# Reading a minibinder's interface with a Chitinophaga receiver domain

The target, a response regulator receiver domain-containing protein from Chitinophaga: MKHTILHADDDTMFSRMVKLVLEQGGFEVHNAYDGESAWMLFNKMSFDSCLLDIRMPGLNGIDLGERIRNADKEVPIIYLSGEDPVLVEKEVFGRGGGNGYVSKSFRMKDLKTLLNKHLDIHQKQFKKWI

The starting design, a 71-residue minibinder: DEKAILVGYLNVVLSVLEMKGYIPSKEQIKIYEKIVEILEKELPKYVKNFEKEEKEIDIIKEKLEEAKKLN

Predicted complex (target, then binder):
């Protein structure tokens, strides 16, 4: 069974490219382009992890993370953002309920490694990464 | 951080173009070329040593030229 990711980010071009790379890596990625749509999708489907941008119109990523954490105490929430981590870390790991933070300057292999670490990928899935 | 966003675009475009068996469409090539143009203009403002990023951009351009020949 593929590892299913909710990716919330209003940058549609960036999100589509991230989806392409992660899906070749064996993930199943569902993009939402604002916080409210992401929240609706989270309630409609089961996700193995959430990948959230912070700056989104309307319901921002911290507000979204708070909602997700209130609904699910266990799901890994990883923030993927262009913000300076020093400026947002308290919100990310506090109210945002985050389990990790990745700067948008990341390399895609490092993102794949972090996702696998937090998602407890079963043995069938790890063969796709090695 | 504007640098983080720009480097993120550089890394993800390179990762896409390095996917085995991937040949971008003509429409996708135009999008990648526009991203490259923005990167070349904006990224030097935030990176003191642009030499590594310039080499990576050159790789992207080469892959895009190859893709044009296949379309």
């Amino acid at each position: 069974m593929k590892h299913t990711i909710l990716h919330a980010d209003d940058d549609t071009m960036f999100s589509r490219m991230v989806k392409l790379v992660l899906e070749q890596g064996g993930f199943e990625v569902h993009n939402a382009y604002d916080g409210e749509s992401a929240w609706m999708l989270f309630n409609k489907m089961s996700f193995d992890s959430c990948l959230l941008d912070i700056r989104m119109p309307g319901l921002n990523g911290i507000d979204l993370g708070e909602r997700i954490r209130n609904a699910d105490k266990e799901v890994p929430i990883i923030y993927l953002s262009g913000e300076d981590p020093v400026l947002v870390e308290k919100e990310v790991f506090g109210r945002g309920g985050g389990n990790g933070y990745v700067s948008k300057s990341f390399r895609m292999k490092d993102l794949k490694t972090l996702l696998n670490k937090h998602l407890d990928i079963h043995q069938k899935q790890f063969k796709k990464w090695i | 951080d504007e640098k983080a966003i720009l480097v993120g675009y550089l890394n993800v475009v390179l990762s896409v173009l390095e996917m085995k068996g991937y040949i971008p469409s003509k429409e996708q090539i135009k999008i990648y070329e526009k991203i490259v143009e923005i990167l070349e203009k904006e990224l030097p403002k935030y990176v003191k040593n642009f030499e590594k990023e310039e080499k990576e951009i050159d790789i992207i351009k080469e892959k895009l030229e190859e893709a044009k020949k296949l379309n």

The site has two parts. The target's helices supply a largely hydrophobic surface, including Met13, Phe14, Met17, Val18, Leu20, Val21 and Met108, while its loops expose backbone at Gly82 and from Lys104 to Phe106. The binder lays its first helix across both parts, with its second helix alongside.

Every structure and outcome here is a computational prediction, and no binding was measured. Each variant is built on the best design so far, the incumbent, and compared with it.

## The first helix and its flanks

What do N11H, in the binder's first helix, and M19S, in the following loop, do together? Computed binding goes down. In the incumbent, Asn11 hydrogen-bonds to the backbone of target Ser105 and Phe106, and Met19 rests against target Leu20, Val21 and Gln24. The variant cannot be placed reliably, and either mutation could be responsible.

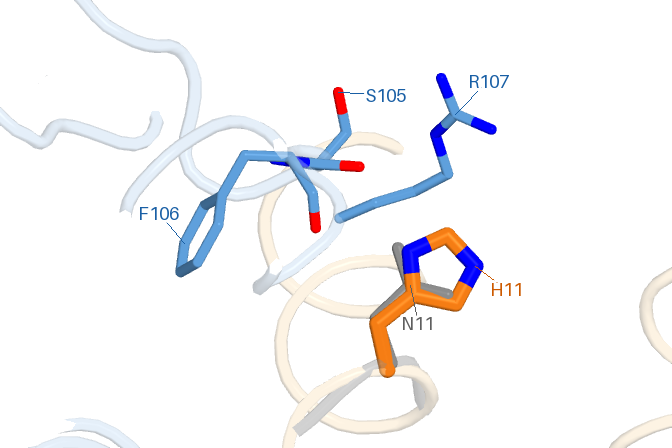
N11H laid onto the earlier design's pose, with the old side chain gray, the new one orange, and target Ser105, Phe106 and Arg107 blue. Throughout, dashed lines are the polar contacts of just the one model drawn; the text follows the consensus of the predictions, so the two can differ.

How does N11S fare alone? Predicted binding drops sharply, and no dependable bound arrangement emerges. Serine is polar but shorter than asparagine, so it probably cannot span the target's Ser105 and Phe106 backbone as the amide does. Asn11 stays.

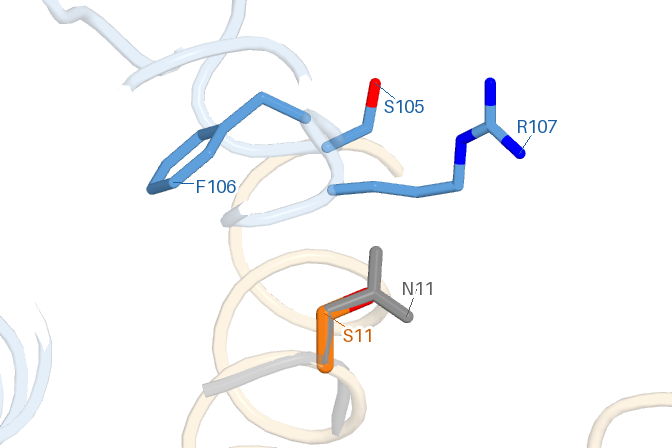
N11S laid onto the earlier design's pose, beside target Ser105, Phe106 and Arg107.

What about D1S at the binder's N-terminus, paired with I35W in its second helix? The pair lowers computed binding. Asp1 makes a backbone hydrogen bond with target Gly82, and Ile35 sits against target Met13 and Met17. A bulky tryptophan might crowd those methionines, but the variant's placement is uncertain and that mutation is not tested alone.

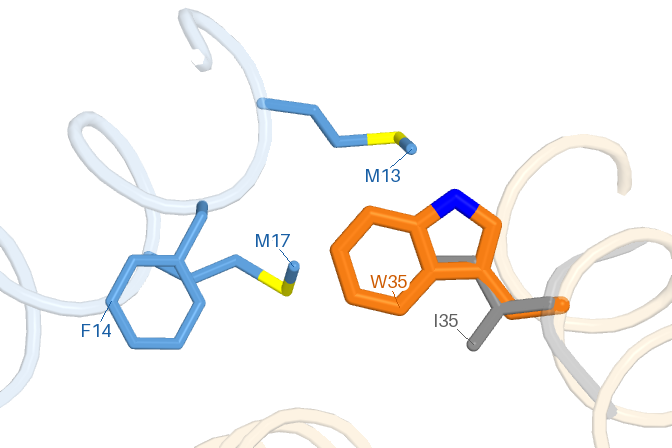
I35W superimposed on the earlier design's pose, with target Met13, Phe14 and Met17.

What happens when two valines in the first helix grow, through V7L and V13L? Computed binding goes up, and this variant becomes the incumbent. The partners stay the same: Leu7 lies against target Ser105, and Leu13 against target Met17. Leucine reaches further than valine and generally suits a helix better, so closer packing or a steadier helix could explain the gain. The credit belongs to the pair.

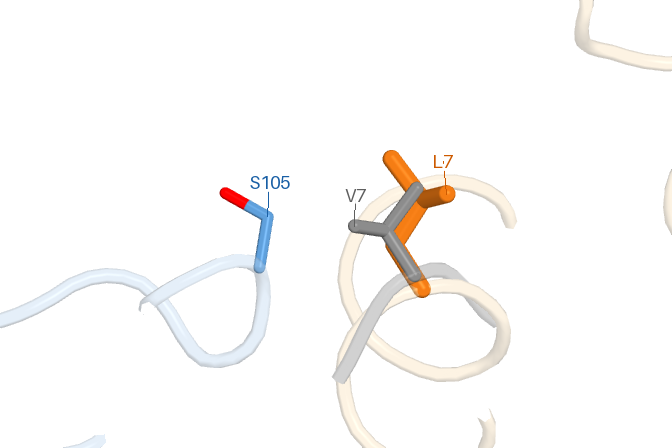
V7L next to target Ser105.

Does D1S behave differently by itself? It raises predicted binding and is carried forward. Ser1 keeps the backbone hydrogen bond with target Gly82, while elsewhere binder Tyr9 stops packing against target Asp11. These contacts don't explain the gain, though removing a negative charge near the target's acidic Glu83 may help. The result also casts suspicion on I35W in the earlier pair.

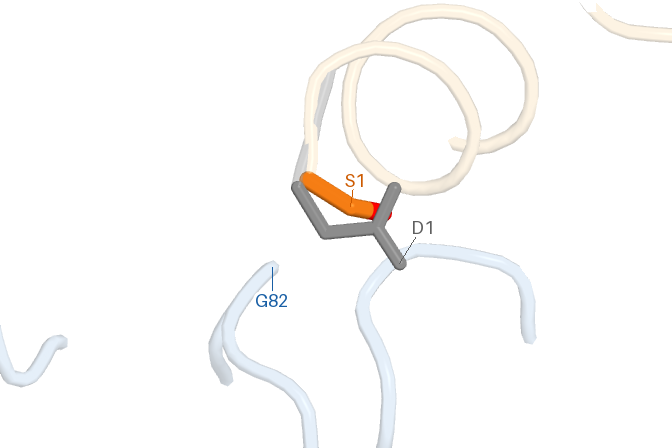
D1S next to target Gly82.

What comes of G8W, which puts the largest side chain in place of the smallest in the first helix? Modelled binding falls steeply. In the incumbent, Gly8 only grazes target Phe14, Lys104 and Ser105, and with tryptophan the binder finds no convincing position. Glycine's light contact probably marks a spot where the helix runs too close to the target to fit a large ring.

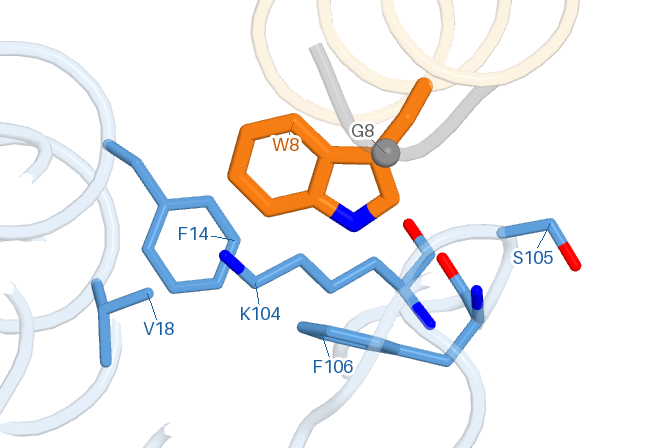
G8W among target Phe14, Val18, Lys104, Ser105 and Phe106.

## The rim of the site and beyond

How does the binder respond to L7M in the first helix with I31E in the second? Computed binding rises, and both mutations join the incumbent. Met7 takes over leucine's contact with target Ser105, and Glu31 leans on target Met13 as isoleucine did. Glutamate can pack with its carbon stem while carrying a negative charge near target Arg16. That attraction is only an inference, and neither mutation is isolated here.

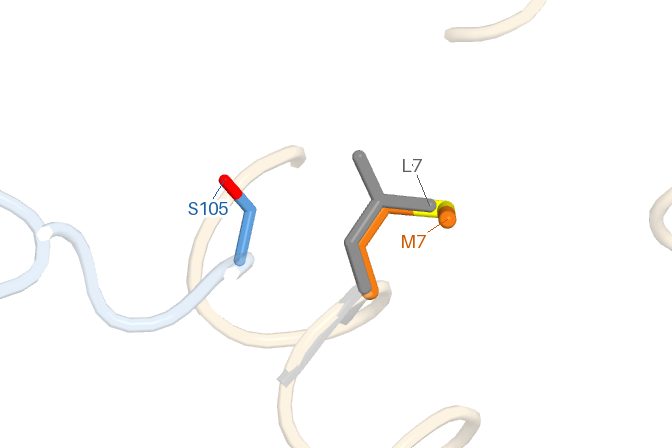
L7M beside target Ser105.

What if S15N in the first helix accompanies a charge reversal, E31K? There is a large loss of predicted binding. Ser15 nestles against target Val21 and Met108, and Glu31 against target Met13, but the variant yields no trustworthy complex for comparison. Asparagine may be too large and polar for its spot, lysine may be repelled by target Arg16, or both.

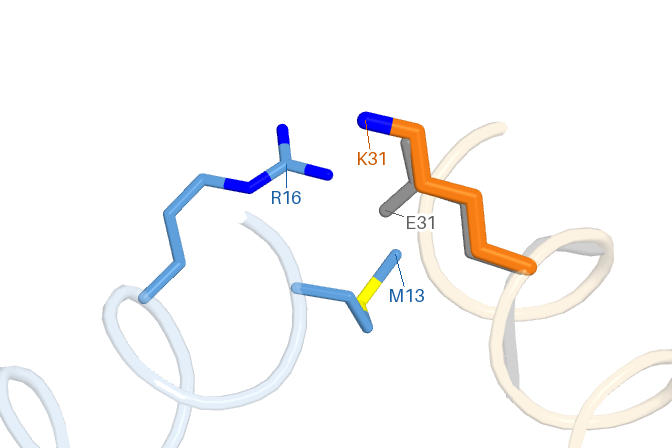
E31K laid onto the earlier design's pose, near target Met13 and Arg16.

Do A4Q, early in the first helix, and E31D shift the balance? Computed binding holds about level, so the incumbent stays. Ala4 touches target Gly82 and shares a backbone hydrogen bond with target Ser105, whereas Gln4 packs against both and hydrogen-bonds to target Ser103. Asp31 preserves the negative charge and the contact with target Met13. The variant seems to exchange interactions for others of similar worth.

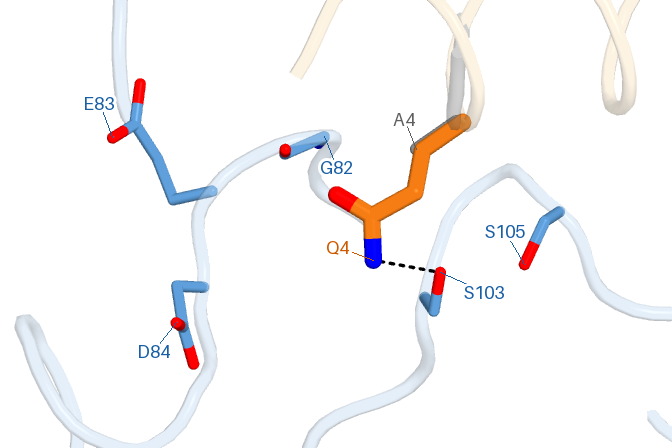
A4Q with target Gly82, Glu83, Asp84, Ser103 and Ser105.

What follows from restoring leucine with M7L while adding E42Q in the second helix? Predicted binding is essentially unchanged, and neither is kept. Leucine and methionine both meet target Ser105, while binder position 42 has no lasting contact in either form. This hints that I31E mattered more than L7M in their shared gain, provided E42Q is not masking a difference.

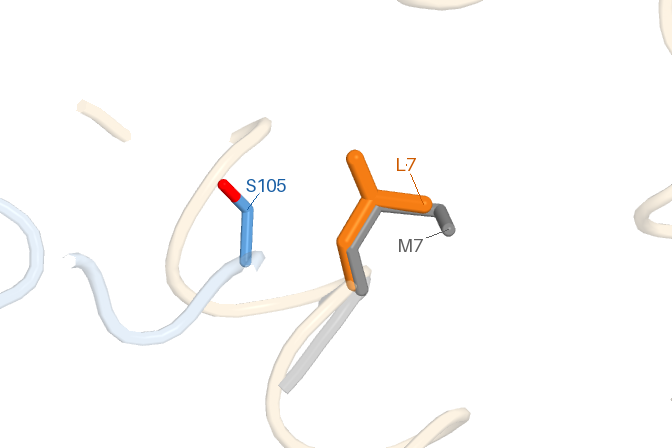
M7L beside target Ser105.

Does K55E, a charge reversal in the third helix, make a difference? Computed binding stays about where it was, and the incumbent keeps Lys55. Neither lysine nor glutamate engages the target consistently from here, so the charge is probably too remote to matter much.

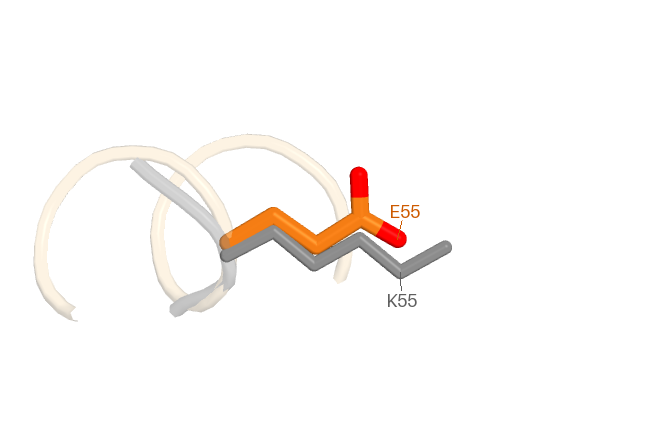
K55E, with no target residue close enough to be drawn.

## The hydrophobic surface and its borders

What does S15V do near the end of the first helix? It brings computed binding down. Valine meets the same target residues as serine, Val21 and Met108. Elsewhere, binder Tyr22 gains contact with target Leu20, and binder Tyr9 loses contact with target Met13. A hydrophobic side chain looks like a natural match here, but its branched bulk may tilt the binder away from a better fit.

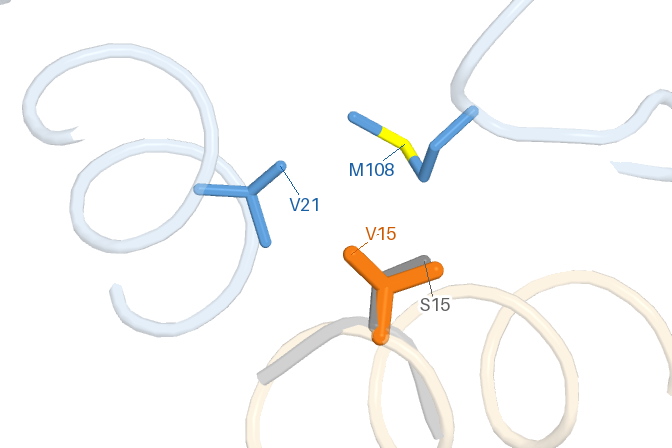
S15V with target Val21 and Met108.

How do M19Y and K20L fare in the loop after that helix? Modelled binding declines. Met19 covers target Leu20, Val21 and Gln24, whereas Tyr19 merely brushes target Lys112. Leu20 of the binder settles against target Val21 and Gln24, replacing the backbone hydrogen bond from Lys20 to Gln24.

The changes spread. Binder Tyr9 trades target Met13 for Phe14, binder Val16 trades target Val21 for Leu20, and binder Tyr22 also reaches that leucine. The rearranged packing apparently fails to make up for what the original loop provides.

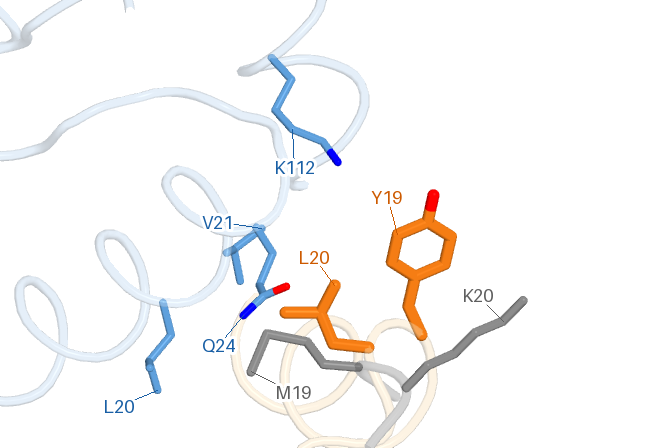
M19Y and K20L, with the old binder laid onto the new pose, near target Leu20, Val21, Gln24 and Lys112.

What happens when N11S comes with Y32V in the second helix? Computed binding goes down a long way. Ser11 still hydrogen-bonds to the backbone of target Phe106 but lacks asparagine's bond to Ser105. Tyr32 lies against target Met17, while the shorter Val32 has no stable partner on the target. Since N11S alone was very costly earlier, the share due to Y32V is unclear.

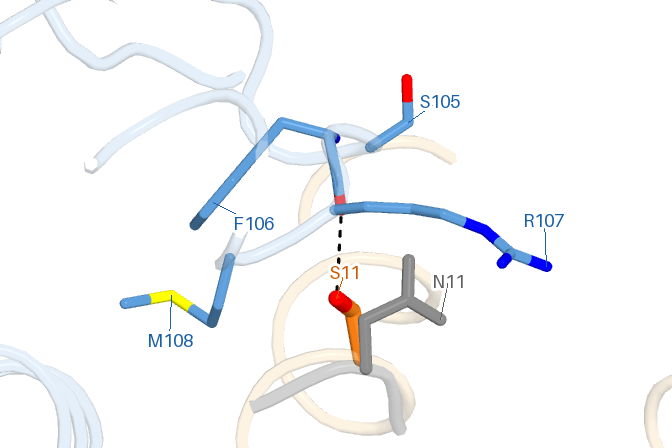
N11S with target Ser105, Phe106, Arg107 and Met108.

Can two hydrophobic side chains turn polar, through M19S in the loop and I35D in the second helix? Predicted binding plunges, leaving the binder without a well-defined placement. Serine probably cannot replace Met19 across target Leu20, Val21 and Gln24, and aspartate would put a charge where Ile35 meets target Met13 and Met17. Both are plausible costs, and this variant cannot separate them.

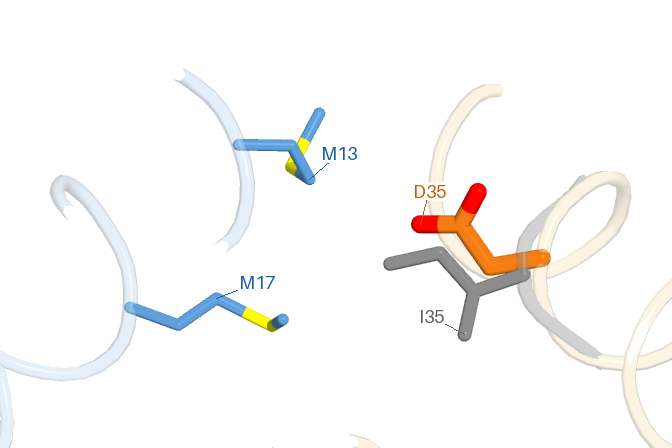
I35D superimposed on the earlier design's pose, with target Met13 and Met17.

And what of K20H in the loop, combined with E31D? Computed binding shows little change, so the incumbent is retained. His20 keeps the hydrogen bond to target Gln24, which uses the binder's backbone and need not depend on lysine. Asp31 again touches target Met13, suggesting that either acidic side chain serves.

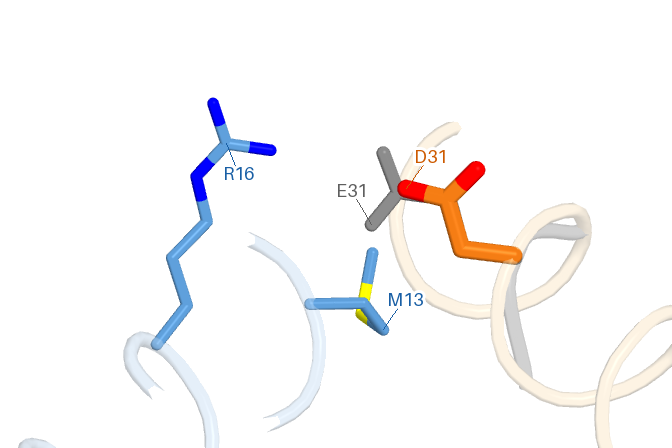
E31D near target Met13 and Arg16.

## The whole interface

The best design overall carries D1S, V7M, V13L and I31E relative to the start. Its predicted binding is far stronger, and its interface is modelled with confidence.

Its sequence: SEKAILMGYLNVLLSVLEMKGYIPSKEQIKEYEKIVEILEKELPKYVKNFEKEEKEIDIIKEKLEEAKKLN

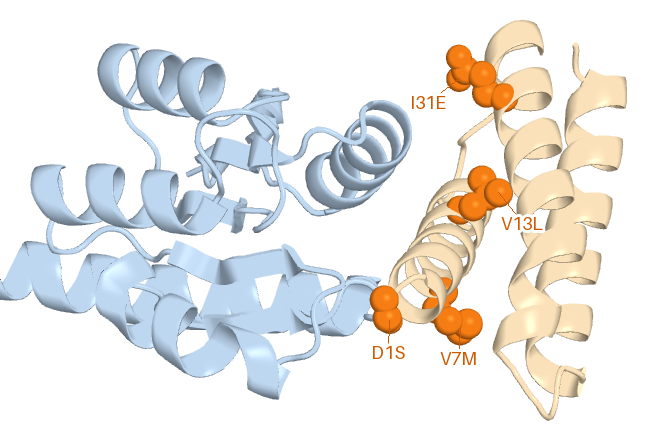
The final complex, with the target pale blue, the binder pale orange, and side chains that differ from the start as orange spheres.

Along the target's loops, the predictions favor a binder helix that approaches closely enough for backbone hydrogen bonds from positions 1, 4 and 8. The clearest preferences are Gly8 over a bulky tryptophan, and Asn11, whose amide reaches the backbone of target Ser105 and Phe106, over a short serine. Serine is favored over aspartate at position 1, and leucine or methionine appears to suit position 7.

Over the target's helices, the modelled interface rests on binder Tyr9, Val12, Leu13, Val16, Met19, Tyr32 and Ile35, with Tyr9 also hydrogen-bonding to target Asp11. Positions 9, 12 and 16 are never varied, and the others change only in pairs, so their individual importance is less certain. Within those limits, the predictions favor medium-sized hydrophobic side chains at binder positions 13, 19 and 35, tyrosine at 32, a small serine at 15 and an acidic residue at 31. They argue against added bulk at 8 or 15 and, more tentatively, against a positive charge at 31 and either small polar or large aromatic side chains at 19 and 35.